# Reading a nanobody interface on bacterial thioredoxin

The starting design is a nanobody that sits on bacterial thioredoxin using all three CDR loops. CDR1 rests against a helix, CDR2 reaches between that helix and a strand, and CDR3 runs along the strand and onto the C-terminal helix.

Target sequence: MSSIVELTKDSFQEAITPDNTLIVDFWAPWCGPCRGFAPVFEQAAEQNPDVTFAKVNTDVEQELAGALGIRSIPTLMVFREQVLLFSQPGALSAGQLDELLEKIKAVDMAKVHQEIAAAQDGSEK

Starting nanobody: EVQLVESGGGLVQPGRSLTLSCAASGFEVDIFYMGWYRQAPGKQRELVAAIQFLATEYADSVKGRFTISRDNAKNSIYLQMNSLRPEDTALYYCARTVYTLGRAITVWGQGTQVTVSS

Computed backbone of the complex, before any changes:
Amino acid sequence: MSSIVELTKDSFQEAITPDNTLIVDFWAPWCGPCRGFAPVFEQAAEQNPDVTFAKVNTDVEQELAGALGIRSIPTLMVFREQVLLFSQPGALSAGQLDELLEKIKAVDMAKVHQEIAAAQDGSEK
Amino acid sequence: EVQLVESGGGLVQPGRSLTLSCAASGFEVDIFYMGWYRQAPGKQRELVAAIQFLATEYADSVKGRFTISRDNAKNSIYLQMNSLRPEDTALYYCARTVYTLGRAITVWGQGTQVTVSS
């Protein structure tokens, strides 16, 4: 069963957890390219049960979209282990989305977290 | 380890072209936010161009003259600089940026000098 989560300003932060991969489609009903992308997104959700797929309706969630700097739709964001790894406007083809998810899963997140920890200690120098 | 090594800088005359290269190791460049930045003496470092997956962006001062590109097979990004001007003189840096909790974490290269002078 494909379960695409609808996110709001109240639920968005909770969806980003230390042990998940979350991909978010920022969309609106009036947006033709968003509607064309929806089947691609839904199919990817069915094929990737290890990834949380979510949508934000920017017509309803204008404050959230503004806070995240969303300037055009569709926009995709991918969070893995609470790190924003990807943010790009525009719809993707099924092949492009598959490639993106494959690359996201292949990222050495231990290395990424080490880099973040080093920067937070102020030991950059 | 994550490393970024820039090359291709040099002394060129105004109106000429130069291509900068950035070879990355320790990660694959294709999905990350990668950028070229520059810093002239006494100035702040500024973004010149960036690329992530299918998207690019440019500073207004270089639009139409500079082109960023990526070669995934060589794990490299490039900056093609055409119609160079003296004000493009700067140390050019390659960088990768990720975000957590609203904070940017950037890995920098050592930079390559570009000098545009007649």
């Amino acid at each position: 069963m494909s379960s695409i989560v609808e996110l709001t300003k109240d639920s968005f932060q909770e969806a980003i957890t230390p042990d998940n991969t979350l991909i978010v489609d920022f969309w609106a009903p009036w947006c033709g390219p968003c509607r064309g992308f929806a089947p691609v997104f839904e199919q990817a959700a069915e094929q990737n049960p290890d990834v949380t797929f979510a949508k934000v309706n920017t017509d309803v969630e204008q404050e959230l979209a503004g806070a995240l700097g969303i300037r055009s739709i569709p926009t995709l964001m991918v969070f893995r282990e609470q790190v924003l790894l990807f943010s790009q406007p525009g719809a993707l083809s099924a092949g492009q989305l598959d490639e993106l998810l494959e690359k996201i899963k292949a990222v050495d997140m231990a290395k990424v977290h080490q880099e973040i920890a080093a920067a937070q200690d102020g030991s950059e120098k | 380890e994550v490393q970024l090594v820039e090359s291709g800088g040099g002394l060129v005359q105004p109106g000429r072209s130069l291509t900068l290269s950035c070879a990355a190791s320790g990660f694959e460049v294709d999905i990350f936010y990668m950028g070229w930045y520059r810093q002239a003496p006494g100035k702040q470092r500024e973004l010149v161009a960036a690329i992530q997956f299918l998207a690019t962006e440019y500073a207004d001062s270089v639009k139409g003259r500079f082109t960023i590109s990526r070669d995934n097979a060589k794990n490299s990004i490039y900056l093609q600089m055409n119609s160079l001007r003296p004000e493009d003189t700067a140390l050019y840096y390659c960088a990768r940026t990720v975000y957590t909790l609203g904070r940017a974490i950037t890995v920098w290269g050592q930079g390559t000098q570009v000098t545009v002078s007649s």

Numbering is sequential along each chain and follows no antibody scheme. The structures are modeled, and every effect on binding is a computed estimate, untested by experiment. Each mutant is built on the current lead, the best nanobody so far, and compared with it.

## The CDR1 and CDR2 contacts

With isoleucine 31 to glutamate and tyrosine 99 to leucine installed, the nanobody is predicted to be an inferior binder. In CDR1, Ile31 lies against the target's Lys103 and Ile104, whereas glutamate shifts to Ala106 and Val107. In CDR3, Leu99 keeps the backbone hydrogen bond to target Leu84. A charge among nonpolar groups is a plausible cause, though neither mutation is isolated.

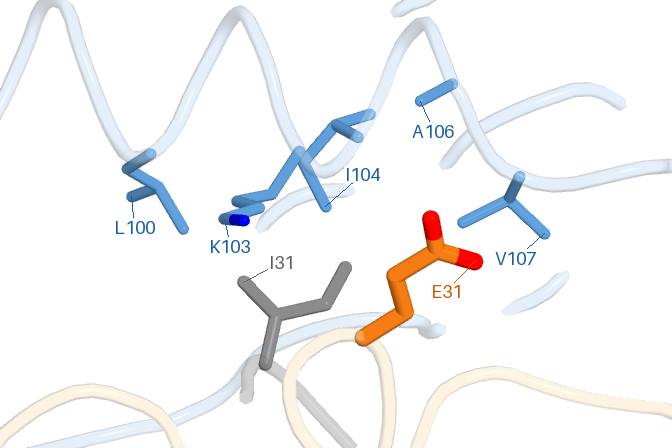
Isoleucine 31 to glutamate, with the old side chain gray, the new one orange, and target residues including Lys103, Ile104 and Val107 blue. Here and below, any dashes link polar atoms that lie close in one sampled model; a bond that most other predictions lack is treated as absent in the text.

The complex bearing glutamate 28 to aspartate and alanine 55 to serine is predicted to be about as tight as the current lead's. Binder position 28 makes no steady contact either way, and Ser55 keeps alanine's packing and backbone hydrogen bond with target Gln88. Neither mutation is kept.

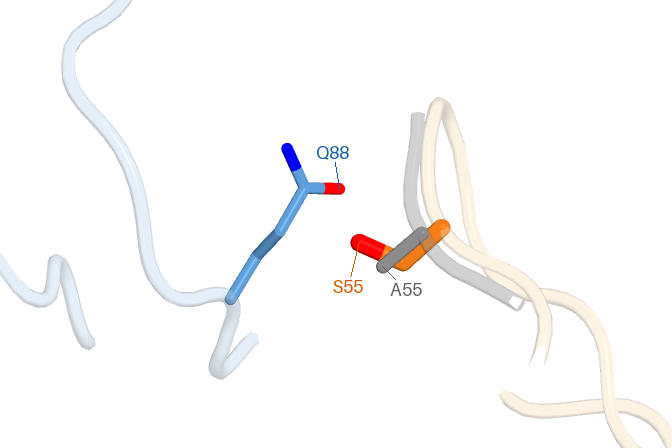
Alanine 55 to serine beside target Gln88.

The short version for phenylalanine 53 to leucine: much worse predicted binding. This CDR2 ring sits among the target's Phe86, Leu92, Gln96, Glu99 and Leu100. Leucine may be too small for that largely hydrophobic pocket, but the mutant cannot be placed reliably enough to check.

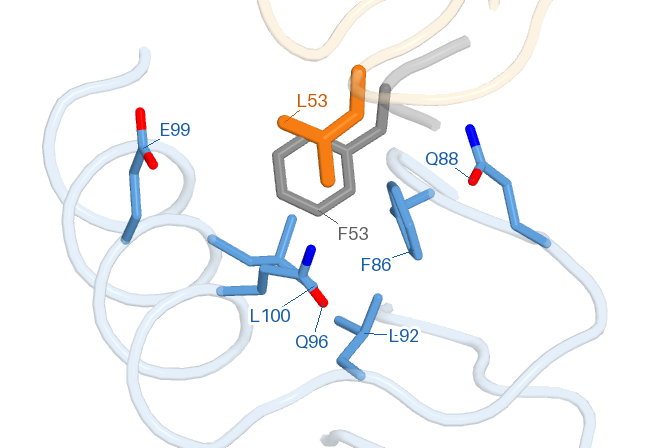
Phenylalanine 53 to leucine among target Phe86, Leu92 and Leu100.

## CDR3 and the target strand

Mutating tyrosine 99 to phenylalanine leaves predicted affinity about level. The backbone hydrogen bond and packing with target Leu84 both survive, suggesting that the hydroxyl adds little. Binder Leu101 picks up target Gln13, but the starting design remains the current lead.

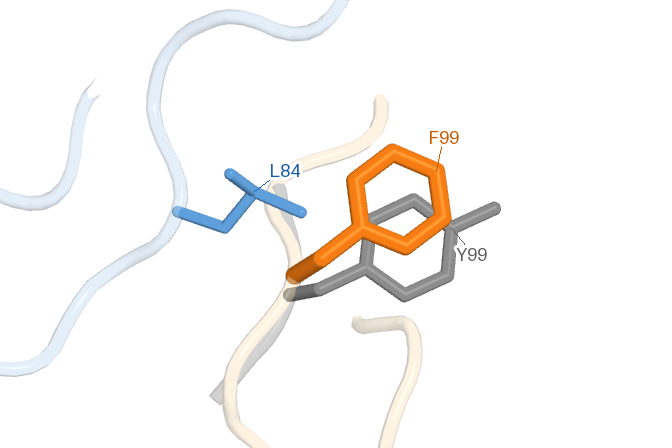
Tyrosine 99 to phenylalanine next to target Leu84.

With phenylalanine 32 to isoleucine and valine 98 to alanine, the nanobody is expected to be a far poorer binder. The original side chains cover target Val107 and Val83, respectively. Shrinking both may remove too much hydrophobic contact, although there is no trustworthy model of the new complex and the blame cannot be divided.

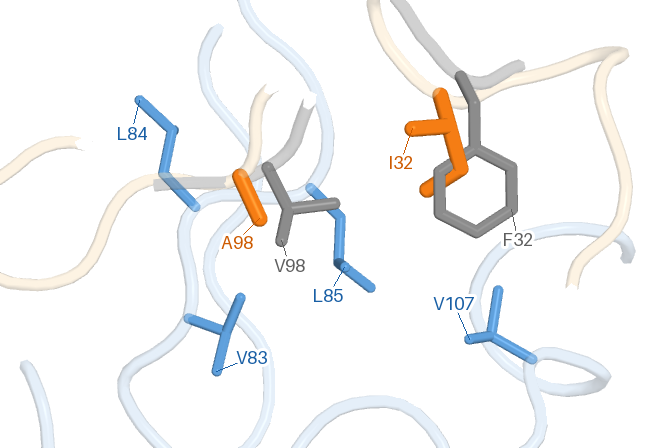
Valine 98 to alanine and phenylalanine 32 to isoleucine, with target Val83, Leu84, Leu85 and Val107.

The complex carrying glycine 102 to serine is predicted to be tighter, and this mutant becomes the current lead. Neither residue touches the target steadily, so contacts do not explain the gain. Serine might restrict the flexibility of CDR3, but that is conjecture.

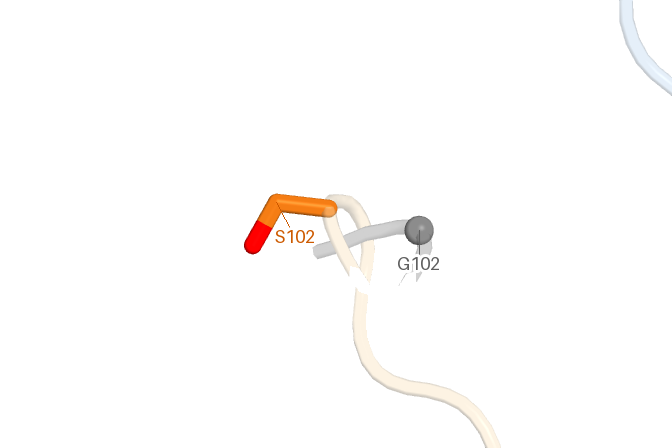
Glycine 102 to serine, with no target residue near enough to draw.

## CDR2 at the strand edge

In brief, isoleucine 31 to alanine plus glutamine 52 to glycine gives much weaker predicted binding. In the current lead, Ile31 touches target Leu100 and Lys103, while Gln52 lies against target Phe86 and hydrogen-bonds to the backbone of Leu85 and Ser87. The small replacements only graze the target, and binder Phe53 loses target Leu92. Both loops appear to lose support.

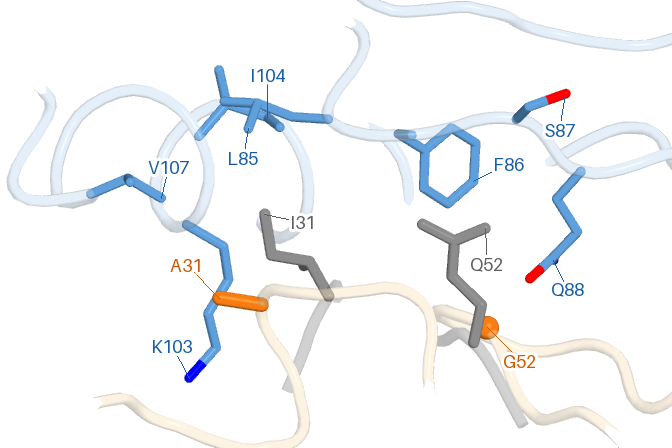
Isoleucine 31 to alanine and glutamine 52 to glycine, with target residues including Leu85, Phe86, Ser87 and Lys103.

When the only change is glutamine 52 to alanine, predicted affinity falls. Alanine just brushes target Gln88, and Phe53 again loses target Leu92. The likely explanation is that glutamine's amide satisfies exposed backbone groups on the strand, which a methyl group cannot do.

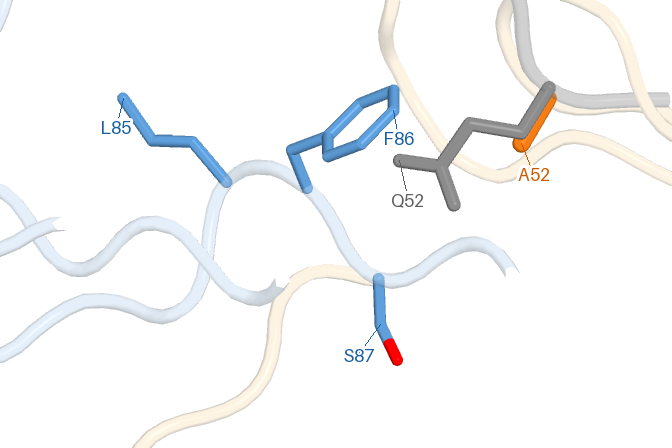
Glutamine 52 to alanine opposite target Leu85, Phe86 and Ser87.

With phenylalanine 53 to asparagine and isoleucine 105 to methionine in place, the nanobody is predicted to bind far less well. Asn53 retains only target Phe86, and Ala55 loses its backbone hydrogen bond to target Gln88. In CDR3, Met105 keeps target Ile116 but loses Ala119. A small polar residue in the greasy pocket is the natural suspect, though methionine may contribute.

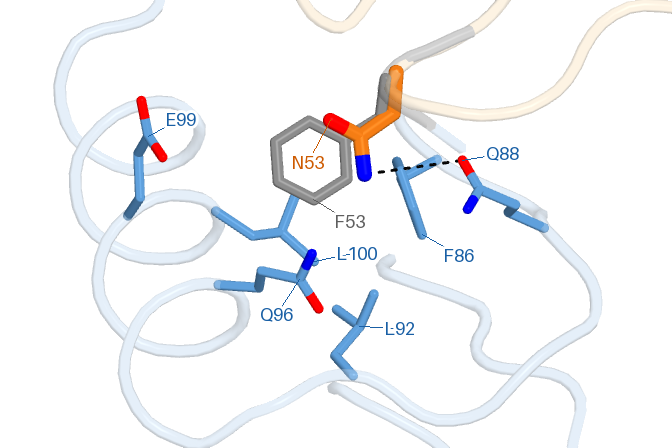
Phenylalanine 53 to asparagine among target Phe86, Gln88, Leu92 and Leu100.

## CDR3 against the C-terminal helix

The complex with phenylalanine 32 to arginine and isoleucine 105 to asparagine is expected to be looser than the current lead's. Arg32 only skims target Val107, where the ring sits snugly, and Asn105 keeps target Ala119 but gives up Ile116. Both put polar groups against nonpolar surface, so either could be responsible.

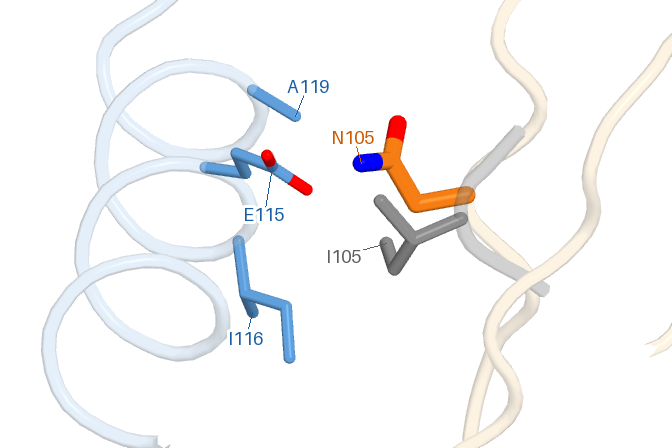
Isoleucine 105 to asparagine near target Glu115, Ile116 and Ala119.

The short version for valine 98 to isoleucine: better predicted binding, and a new current lead. The side chain trades target Val83 for Val112, suggesting that the extra carbon helps it reach the helix. Binder Phe32 also gains target Val112, and Leu101 gains target Phe79, while Thr100 loses its packing with target Ile116. The backbone hydrogen bond to target Gln88 passes from Leu54 to Gln52.

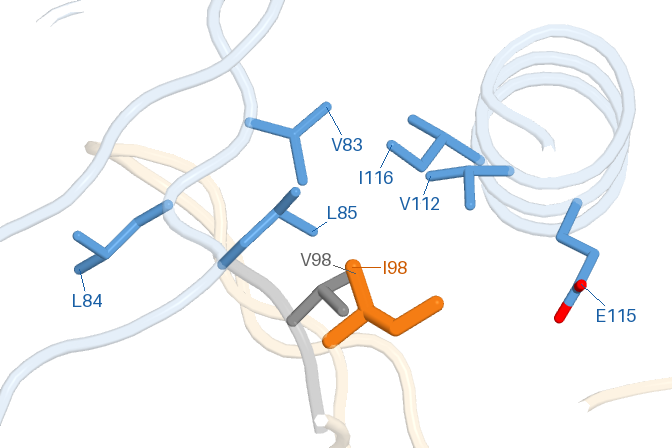
Valine 98 to isoleucine, with target residues including Val83, Val112 and Ile116.

## The CDR2 pocket and its flanking helix

Changing phenylalanine 53 to serine and arginine 103 to methionine makes predicted affinity drop sharply. Ser53 keeps target Phe86 and hydrogen-bonds to Gln88, but abandons the target's Leu92, Glu99, Leu100 and Lys103. Binder Met103 holds target Gln120 and loses Ala119. The new hydrogen bond apparently cannot repay the combined loss of packing.

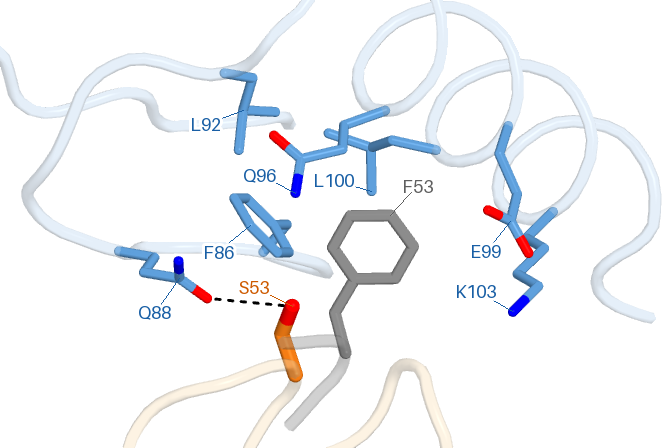
Phenylalanine 53 to serine, with target residues including Phe86, Gln88, Leu92 and Leu100.

With phenylalanine 53 to leucine installed, this time alongside Ile98 and Ser102, the nanobody is again predicted to be a far inferior binder. Leucine reaches target Phe86 and Leu100 but misses Leu92, Glu99 and Lys103. Hydrophobicity alone seems insufficient without the ring's size and shape.

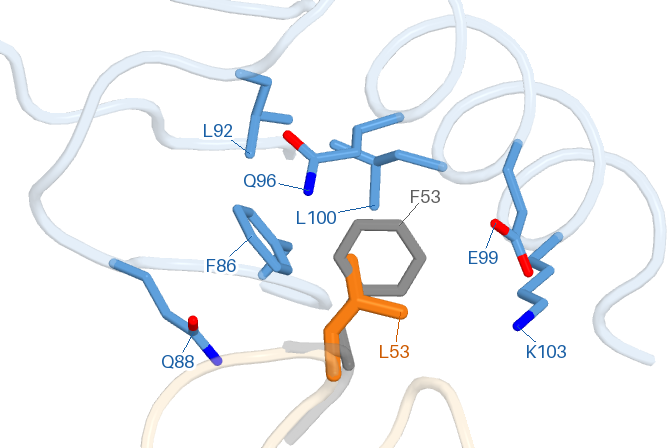
Phenylalanine 53 to leucine among target Phe86, Leu92, Glu99, Leu100 and Lys103.

The complex bearing aspartate 30 to tyrosine and tyrosine 99 to arginine is predicted to be tighter, so both mutations enter the current lead. Tyr30 gives up aspartate's salt bridge to target Lys103 but still lies against that residue, and adds packing and a hydrogen bond with target Glu99. Binder Arg99 preserves the contacts with target Leu84. The new contacts point toward Tyr30, but no mutant separates the two.

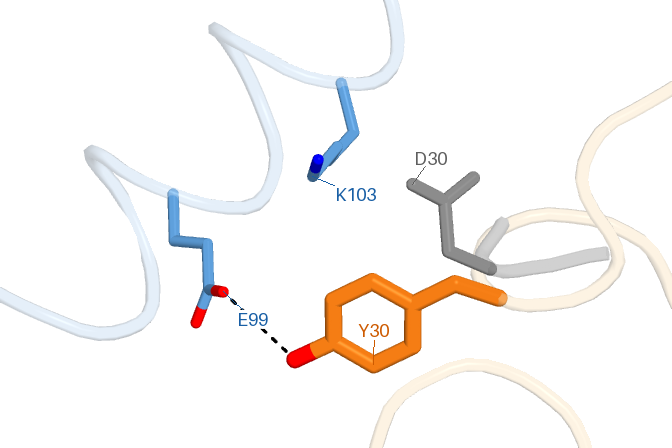
Aspartate 30 to tyrosine beside target Glu99 and Lys103.

For glutamate 28 to aspartate, the short answer is no real change in predicted binding. Glu28 hardly meets target Lys103, whereas Asp28 forms a salt bridge with it. Such peripheral ion pairs often gain little over contact with water, which may be the case here. The mutation is not kept.

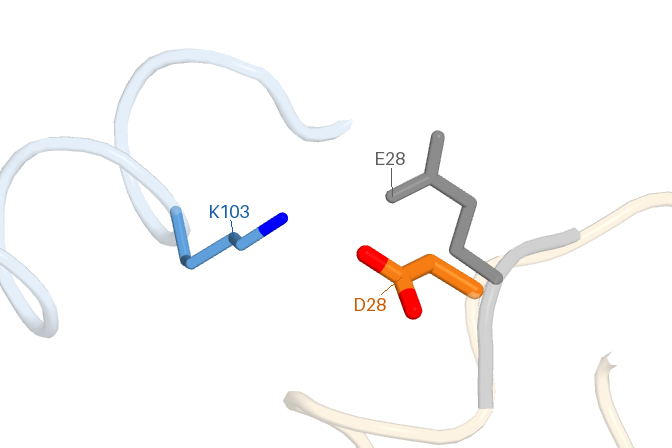
Glutamate 28 to aspartate near target Lys103.

When the nanobody takes phenylalanine 53 to isoleucine, its computed affinity falls steeply. Ile53 touches only target Phe86, losing Leu92, Glu99 and Leu100, and Tyr30 loses its hydrogen bond to target Glu99. The short, branched side chain probably cannot span the gap from strand to helix.

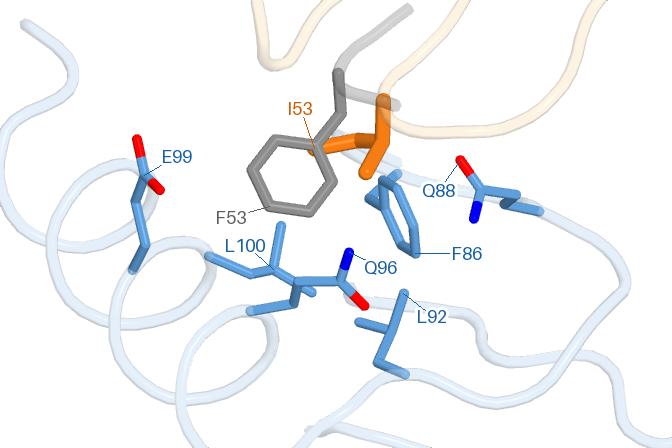
Phenylalanine 53 to isoleucine among target Phe86, Leu92, Glu99 and Leu100.

## The tip of CDR3

With threonine 100 to glutamine, the nanobody is expected to be a much weaker binder. Thr100 makes only glancing contact with the target's Gln82, Val83, Leu84 and Ile116. Glutamine settles against Ile116, but neighboring binder Leu101 loses target Gln13, Ile16 and Phe79. The longer side chain seems to displace the loop tip, so even a lightly contacting residue can matter.

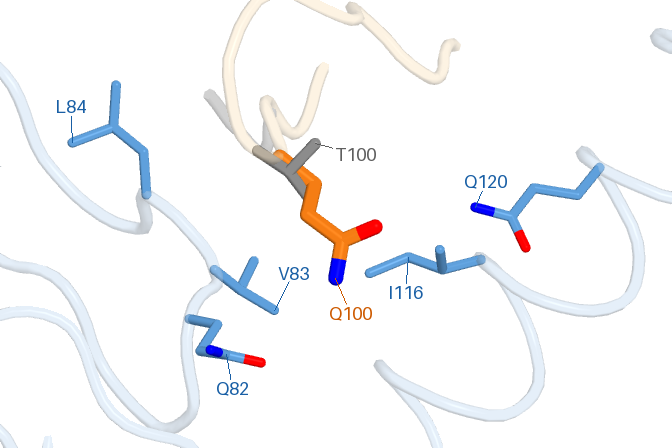
Threonine 100 to glutamine, with target Gln82, Val83, Leu84, Ile116 and Gln120.

## The whole interface

The best design carries aspartate 30 to tyrosine, valine 98 to isoleucine, tyrosine 99 to arginine and glycine 102 to serine. It is predicted to bind far better than the start, and its interface is modeled with confidence.

Final nanobody: EVQLVESGGGLVQPGRSLTLSCAASGFEVYIFYMGWYRQAPGKQRELVAAIQFLATEYADSVKGRFTISRDNAKNSIYLQMNSLRPEDTALYYCARTIRTLSRAITVWGQGTQVTVSS

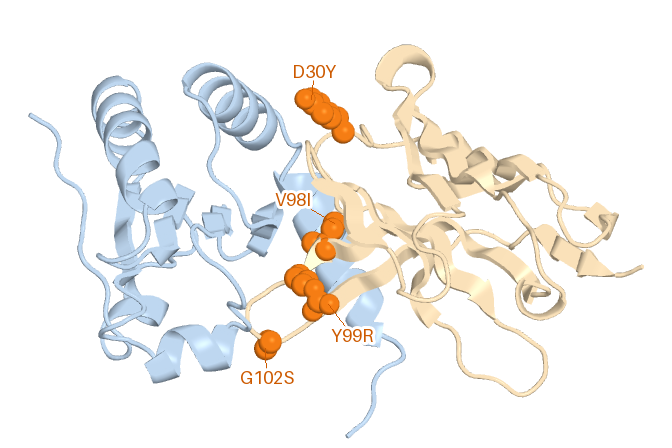
The final complex, with the target pale blue, the binder pale orange and side chains that differ from the start as orange spheres.

The predictions most consistently favor phenylalanine at binder position 53, filling the pocket lined by target Phe86, Leu92 and Leu100. Beside it, they favor Gln52 for hydrogen bonding to the strand backbone. Binder position 99 grips that strand through its own backbone and appears tolerant of different side chains.

Around this core, the models prefer hydrophobic residues at binder positions 31, 32, 98 and 105, with isoleucine over valine at 98; the evidence for the other three comes from paired mutations. They also favor Tyr30 against the helix, at least alongside Arg99, and a CDR3 tip with compact Thr100, well-seated Leu101 and Ser102.

On these predictions, avoid smaller aliphatic or polar residues at 53, truncation at 52 and glutamine at 100. Be wary of shrinking the hydrophobic contacts or making them polar, and expect little from an extra salt bridge at the rim.